The target was the T9SS type A sorting domain-containing protein from Pricia.

Target sequence: MRIFYFSLFLLLTFTLTAQEPADFLNGRKLGTSEVKLYPNPTFGGVVNILTQANADKEITVYDVFGEVVLKDQINGKTLDVSRLAPGVYVLQISEGQQTITRKLVVK

Starting nanobody, numbered sequentially along the chain: QVQLVESGGGLVRTGGSLRLSCAASGSTFSIEIAKWYRQAPGLQREWIATIFAGGISLYASSVEGRFTGSRENEETVYLYLNNLEPEDTAVYYCEVKLFGTDPSYWGQGTQVTVSS

Backbone model:
Amino acid sequence: MRIFYFSLFLLLTFTLTAQEPADFLNGRKLGTSEVKLYPNPTFGGVVNILTQANADKEITVYDVFGEVVLKDQINGKTLDVSRLAPGVYVLQISEGQQTITRKLVVK
Amino acid sequence: QVQLVESGGGLVRTGGSLRLSCAASGSTFSIEIAKWYRQAPGLQREWIATIFAGGISLYASSVEGRFTGSRENEETVYLYLNNLEPEDTAVYYCEVKLFGTDPSYWGQGTQVTVSS
Repeated sequence: MRIFYFSLFLLLTFTLTAQEPADFLNGRKLGTSEVKLYPNPTFGGVVNILTQANADKEITVYDVFGEVVLKDQINGKTLDVSRLAPGVYVLQISEGQQTITRKLVVK
Repeated sequence: QVQLVESGGGLVRTGGSLRLSCAASGSTFSIEIAKWYRQAPGLQREWIATIFAGGISLYASSVEGRFTGSRENEETVYLYLNNLEPEDTAVYYCEVKLFGTDPSYWGQGTQVTVSS
């Protein structure tokens, strides 16, 4: 049955498309809602955390070692980061039942 | 009692890859933060990666671009070591903080040896 060779060939090509594990290895987000954090990098002052809901947020800021260096509750989009030294941080943004993380670079 | 188990170390050639695993057992709390360290003979322990809840990971400059942290589930994190070099030879340790706890927990370490 020469027609079934075509079907077998399609199966081989189909398996090649299943090799995208590298996207998972890059810390790919788990289908979370889009969150905009800007400016990033920042030179201090205020950063904006824009979410679809724009509801009240609890913000926890961690240093690279996972220590809390800033904790704040905001009812808009602005977070004051003027106290943060230059470095890399992780923001944990809790809004409603959702928790989202974003990297912040302070220069 | 919470117990941490690191695994996945071994002997690999320069340019090779390994996947380290850090699994917490004996707790109802999930991993909040996982940190990876390494210690070569005669050197101080070096921080190399922090893996946060929500999939963000941060790395020391010595390993950035080569090492990748990920979370498998609430109790297990991985560290993928790629493009390994002889200077990556060390015992690798995992330290975790669980949600709702103050103390962190350490594993016994897993040996990584990179041959030329």

All structures and binding outcomes here were predicted from modeled interfaces, not measured.

The first design changed phenylalanine 99 to tryptophan and glycine 100 to asparagine, both in the binder's CDR3. Assuming the binder acquired both, the complex was predicted to be more stable. Neither original residue had a consistent contact, whereas Trp99 lay against the target's Leu25 and Asn26, and Asn100 grazed Asn26. The larger indole plausibly gave the loop more reach, though the mutations were not tested separately. This became the running best.

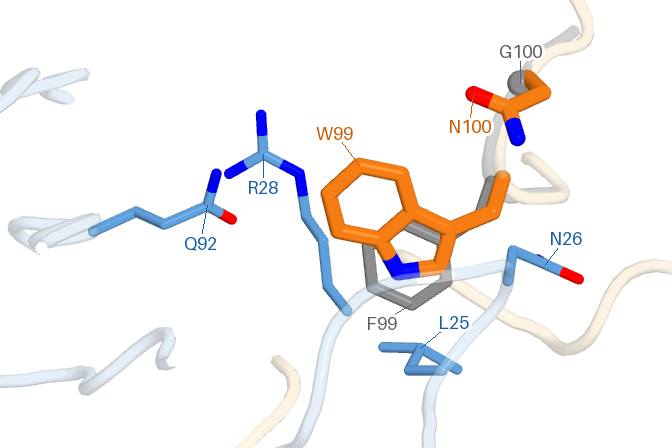
Phenylalanine 99 to tryptophan and glycine 100 to asparagine near the target's Leu25 and Asn26, with the old binder superposed on the new pose (old side chains gray, new ones orange, target residues blue). Dashes in these pictures mark polar contacts in a single prediction; only those that persist from model to model count as bonds in the text.

Next, in CDR2, came phenylalanine 52 to leucine and glycine 54 to serine. With these introduced, predicted affinity fell sharply, and the pair was dropped. Phe52 had rested on the target's Tyr62, Gly66 and Val90, while Gly54 only brushed Thr101. The variant could not be placed reliably, so there were no new contacts to interpret.

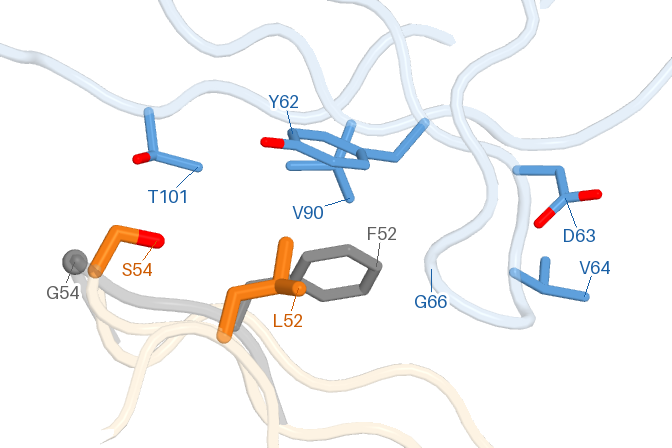
Phenylalanine 52 to leucine and glycine 54 to serine, overlaid on the earlier pose beside the target's Tyr62, Gly66, Val90 and Thr101.

Another CDR2 design changed leucine 58 to phenylalanine. In its presence, modeled binding appeared enhanced, and it was carried forward. The ring met the same target residues as the leucine, Val64, Val88 and Val90, and probably covered this hydrophobic patch more fully. Elsewhere, the binder's Glu32 gained a hydrogen bond to the target's Gln92, while its Lys35 and Trp47 lost packing against the target's Phe65 and Val64, respectively.

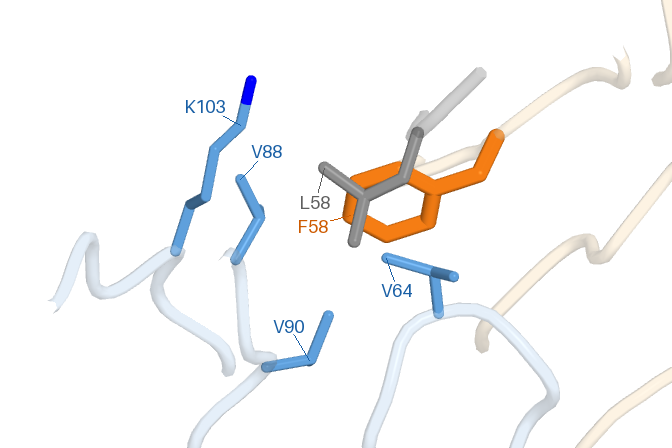
Leucine 58 to phenylalanine, with the target's Val64, Val88, Val90 and Lys103.

Phenylalanine 29 to methionine in CDR1 was then paired with phenylalanine 52 to proline. With both in place, predicted binding fell steeply, and neither was kept. No trustworthy pose emerged. Phe29 had only skimmed the target's Asn26, so I suspected position 52, where proline would remove a well-seated ring and constrain the backbone.

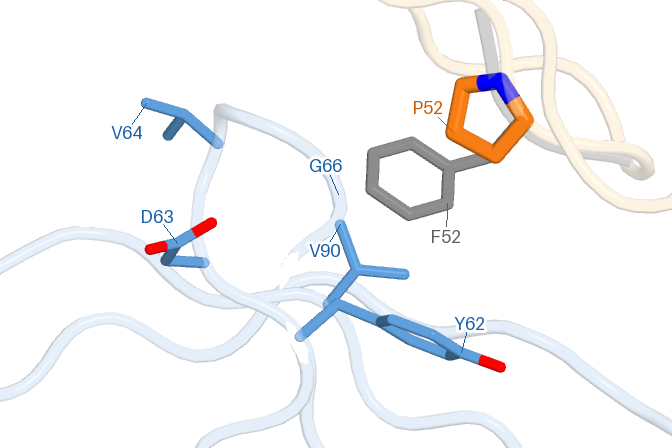
Phenylalanine 52 to proline, overlaid on the earlier pose near the target's Tyr62, Gly66 and Val90.

The next design changed threonine 28 to valine in CDR1. With this mutation, the complex was predicted to be about as stable as before, and the running best stood. Thr28 had been at the very edge of the target's Asn26, and valine made no lasting contact, so the hydroxyl seemed to contribute little.

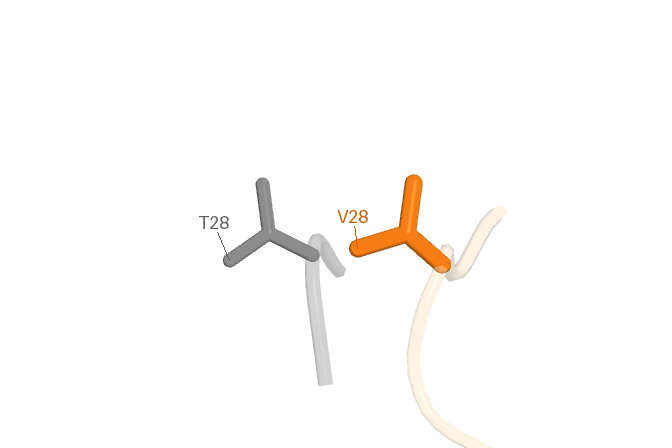
Threonine 28 to valine, with no target residue close enough to draw.

Serine 30 to glycine in CDR1 came together with alanine 53 to proline in CDR2. With the pair introduced, computed affinity rose, and both were kept. Gly30 gave up the serine's hydrogen bonds to the target's Asn26, but Pro53 settled onto the target's Thr101, which alanine had hardly reached. The binder's Trp99 also picked up the target's Leu30 and Thr99, while its Ile33 and Ile56 lost contact with the target's Gly66 and Val90, respectively. Better packing and a stiffer CDR2 may have outweighed the losses, but neither mutation could be credited alone.

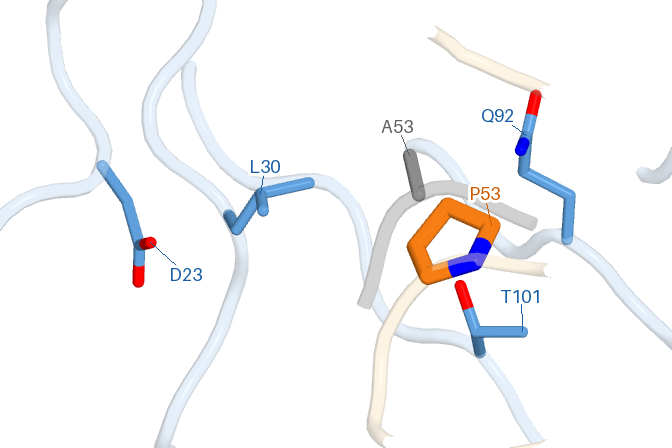
Alanine 53 to proline, with the target's Asp23, Leu30, Gln92 and Thr101.

Phenylalanine 52 to leucine was then tried by itself. In its presence, predicted binding appeared greatly diminished, and it was set aside. Leucine still reached the target's Tyr62 and Val90 but not Gly66, and the binder shifted. Despite some new packing nearby, Glu32 lost its bond to the target's Gln92, and Trp99 left the target's Leu30 and Thr99. Hydrophobicity alone seemed insufficient here, perhaps because a flat ring lies better over the backbone that a glycine leaves exposed.

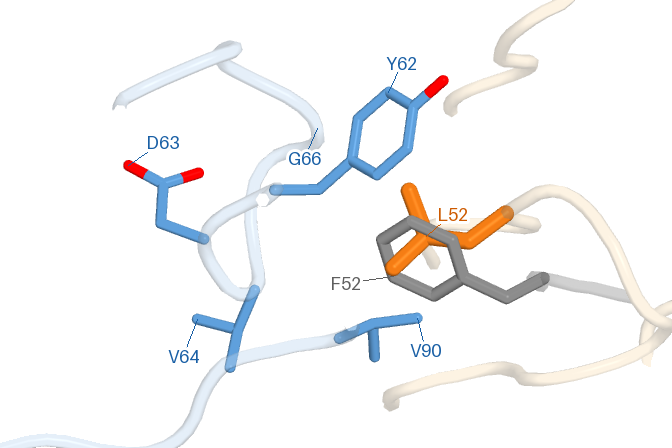
Phenylalanine 52 to leucine, with the target's Tyr62, Gly66 and Val90.

The following design changed phenylalanine 52 to isoleucine. With it in place, modeled binding fell heavily, and phenylalanine stayed. There was no dependable pose to inspect, but the result fitted the idea that a branched aliphatic side chain could not replace the ring across the target's Tyr62, Gly66 and Val90.

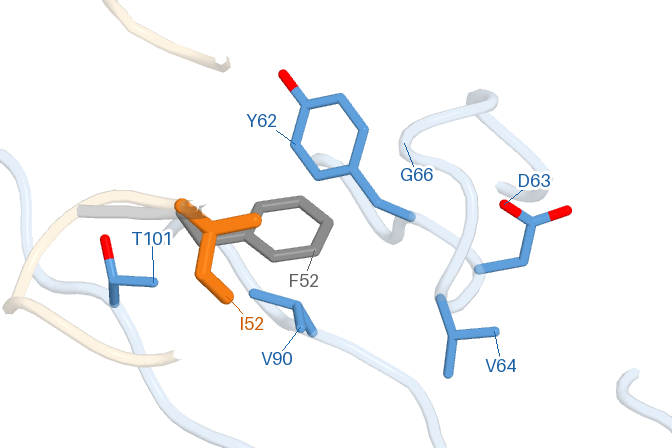
Phenylalanine 52 to isoleucine, overlaid on the earlier pose near the target's Tyr62, Gly66 and Val90.

Back in CDR1, the mutation was threonine 28 to proline. Assuming the binder acquired it, the expected stability of the complex was essentially unchanged, and it was not adopted. Threonine had grazed the target's Leu25 and Asn26, and proline grazed only Leu25. As with valine, the position seemed too peripheral to matter much.

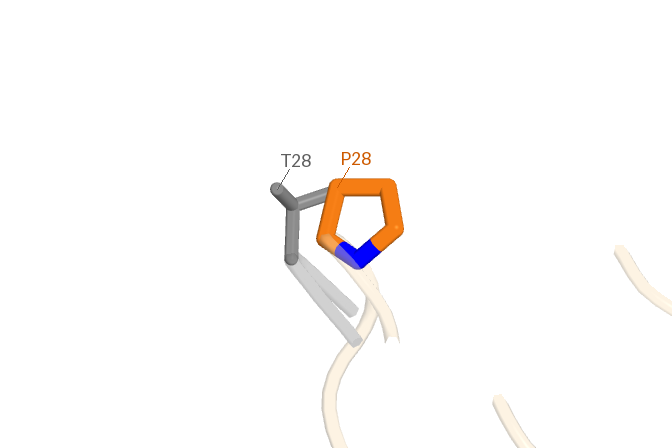
Threonine 28 to proline, with no target residue near enough to be shown.

Further along CDR1 came glutamate 32 to asparagine. With this introduced, predicted affinity rose, giving a new running best. Glutamate had hydrogen-bonded to the target's Tyr62 and Gln92, and asparagine kept only the bond to Gln92. The pose adjusted, bringing the binder's Ile33, Thr50 and Ile56 against the target's Gly66, Val64 and Lys103, respectively, while Trp99 left the target's Leu30. A shorter, neutral side chain may have let the surfaces seat more closely, at less cost in shedding water.

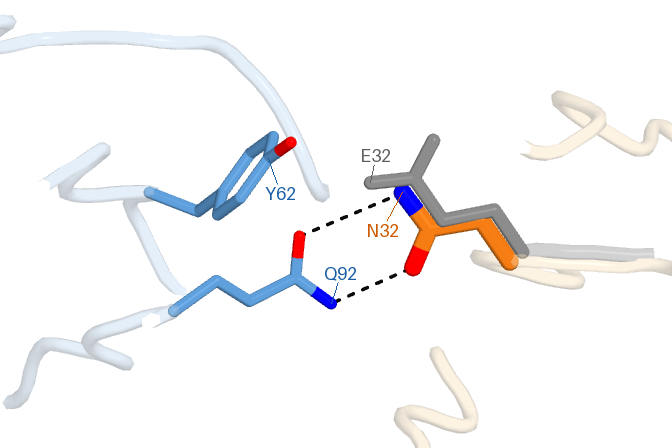
Glutamate 32 to asparagine, with the target's Tyr62 and Gln92.

The next design combined lysine 35 to phenylalanine in CDR1 with isoleucine 56 to alanine in CDR2. In their presence, computed binding appeared much diminished, and both were discarded. Lys35 had lain against the target's Phe65, hydrogen-bonded to its backbone and formed a salt bridge with Glu67. Phenylalanine offered only packing, on Phe65 and Gly66. Ile56 had spanned the target's Thr101, Arg102 and Lys103, whereas alanine met only Val90 in the shifted pose. Either loss could have contributed.

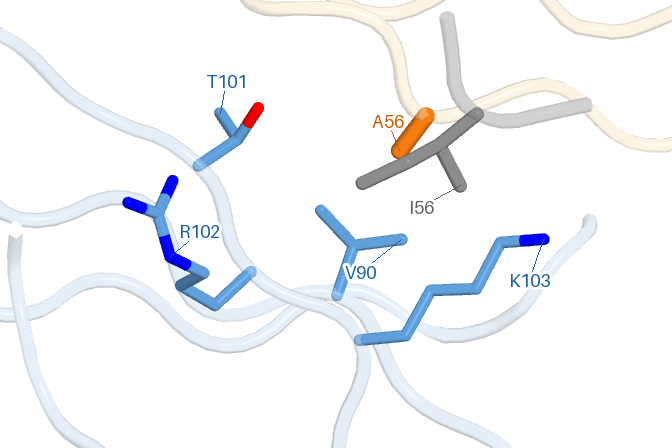
Isoleucine 56 to alanine, with the target's Val90, Thr101, Arg102 and Lys103.

Isoleucine 56 to methionine followed on its own. With it in place, predicted binding fell, so isoleucine remained. Methionine kept the target's Thr101, Arg102 and Lys103 and added Val90, but the binder moved and its Pro53 came off Thr101. The wider reach did not pay, possibly because compact, fairly rigid isoleucine fitted this strand better than a flexible chain.

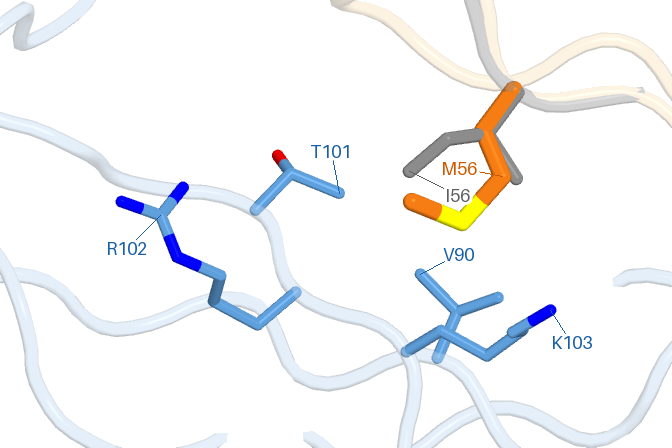
Isoleucine 56 to methionine near the target's Val90, Thr101, Arg102 and Lys103, with the old binder superposed on the new pose.

Then came asparagine 32 back to glutamate, along with phenylalanine 52 to arginine. Assuming both changes, the complex was predicted to be far less stable, and the running best was retained. The binder adopted a different pose, in which Glu32 had no regular partner. Arg52 lay against the target's Tyr62 and hydrogen-bonded to the Gly66 backbone, but did not reach Val90. A charge probably suited this largely apolar spot poorly, although the reversal at 32 also undid an earlier gain.

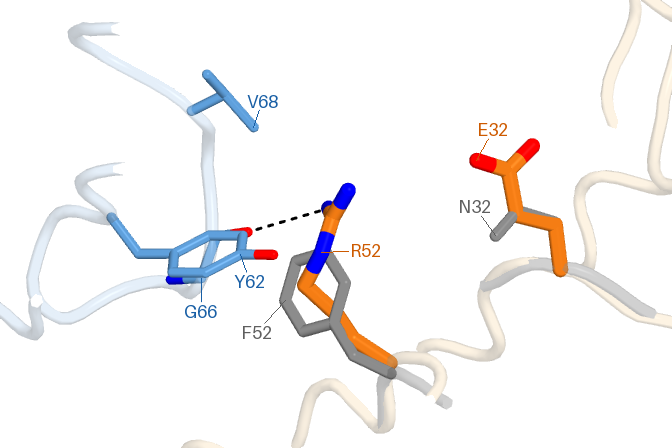
Phenylalanine 52 to arginine and asparagine 32 to glutamate near the target's Tyr62, Gly66 and Val68, with the old binder superposed on the new pose.

The next mutation was lysine 35 to isoleucine. With it introduced, modeled affinity held roughly steady, and lysine was kept. Isoleucine only brushed the target's Phe65, with neither the backbone hydrogen bond nor the salt bridge, and the pose shifted, leaving the binder's Glu95 near the like-charged target Glu67. The contacts did not explain why this cost so little. Lysine was apparently dispensable, which suggested that the earlier double mutant had suffered from alanine at 56, a bulky ring at 35, or both.

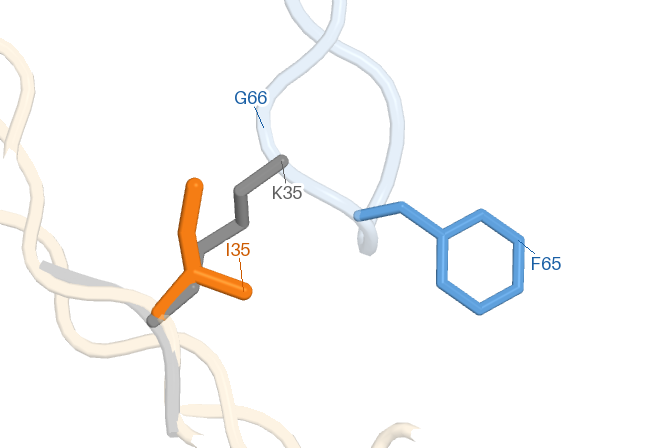
Lysine 35 to isoleucine near the target's Phe65 and Gly66, with the old binder superposed on the new pose.

Returning to CDR2, a design changed phenylalanine 58 to glutamine. In its presence, predicted binding appeared severely diminished, and it was rejected. The ring had by now covered the target's Val64, Val88, Val90 and Lys103, while glutamine retained only Val64. As the pose moved, the binder's Thr50, Pro53 and Ile56 also lost packing contacts. Phenylalanine over both leucine and glutamine suggested that this patch rewarded a broad apolar surface.

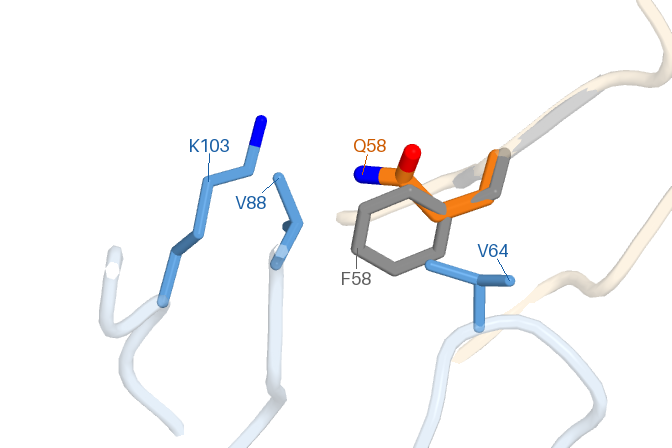
Phenylalanine 58 to glutamine near the target's Val64, Val88 and Lys103, with the old binder superposed on the new pose.

In CDR3, the next change was tryptophan 99 to tyrosine. With it in place, computed binding stayed about level, and tryptophan was retained. The indole had rested on the target's Gln92 and Thr99, which the smaller ring only skimmed, but the binder's Asn32 gained a hydrogen bond to the target's Tyr62. The two effects may have offset each other.

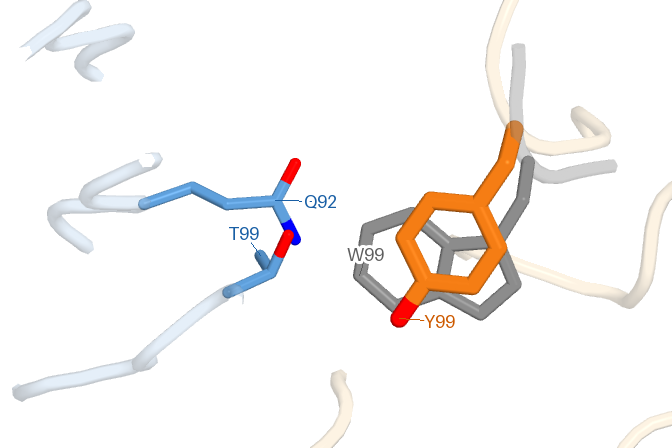
Tryptophan 99 to tyrosine, with the target's Gln92 and Thr99.

Threonine 50 to leucine was combined with phenylalanine 52 to tryptophan, both in CDR2. Assuming the binder acquired them, the predicted complex was much less stable, and neither was carried forward. Leu50 touched the target's Val64 and Phe65 but could not reproduce the threonine's hydrogen bond to the Val64 backbone. Trp52 kept the target's Tyr62 and Val90 but exchanged Gly66 for Gln92. The binder shifted, pulling its Ile33 off Gly66 and its Pro53 off Thr101. Extra bulk or the missing hydrogen bond could have been responsible.

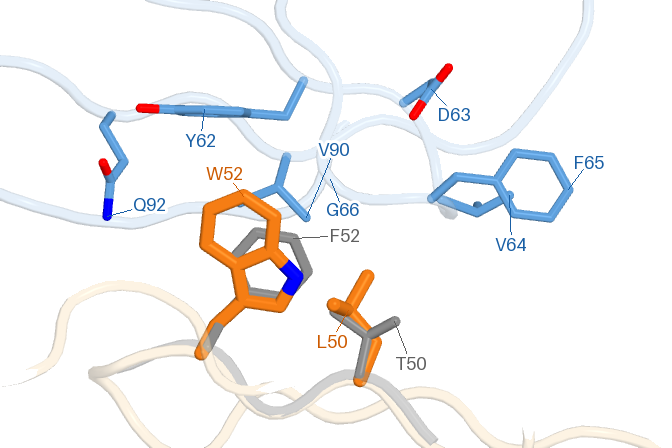
Phenylalanine 52 to tryptophan and threonine 50 to leucine near the target's Tyr62, Val64, Phe65 and Val90, with the old binder superposed on the new pose.

The best design overall was the one completed by glutamate 32 to asparagine, carrying Gly30, Asn32, Pro53, Phe58, Trp99 and Asn100. Its interface was modeled with confidence, and it was predicted to bind far better than the starting nanobody.

Final sequence: QVQLVESGGGLVRTGGSLRLSCAASGSTFGINIAKWYRQAPGLQREWIATIFPGGISFYASSVEGRFTGSRENEETVYLYLNNLEPEDTAVYYCEVKLWNTDPSYWGQGTQVTVSS

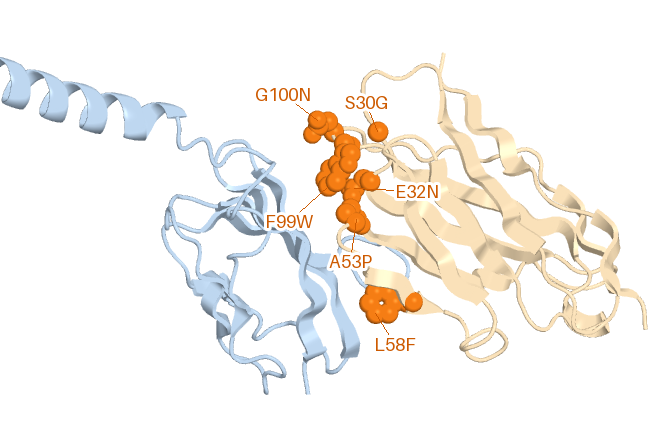
The final complex, with the target pale blue, the binder pale orange and the side chains that differ from the start as orange spheres.

For this target, the predictions favored a binder anchored by CDR2, with Phe52 across the target's Tyr62, Gly66 and Val90, and Phe58 over its Val64, Val88, Val90 and Lys103. Between them, they favored compact, hydrophobic Ile56 along the target's Thr101 to Lys103. The binder's Pro53 on Thr101 and its Thr50 at the Val64 backbone belonged to the preferred arrangement, though neither was tested alone. At binder position 32, a short neutral amide facing the target's Gln92 was preferred to glutamate.

The edges were more forgiving: binder position 99 took tryptophan or tyrosine, 35 took lysine or isoleucine, and 28 tolerated valine or proline. The changes to avoid, by these predictions, were a polar side chain at 58, a longer flexible one at 56, and above all replacing Phe52, since every design that did so fared far worse.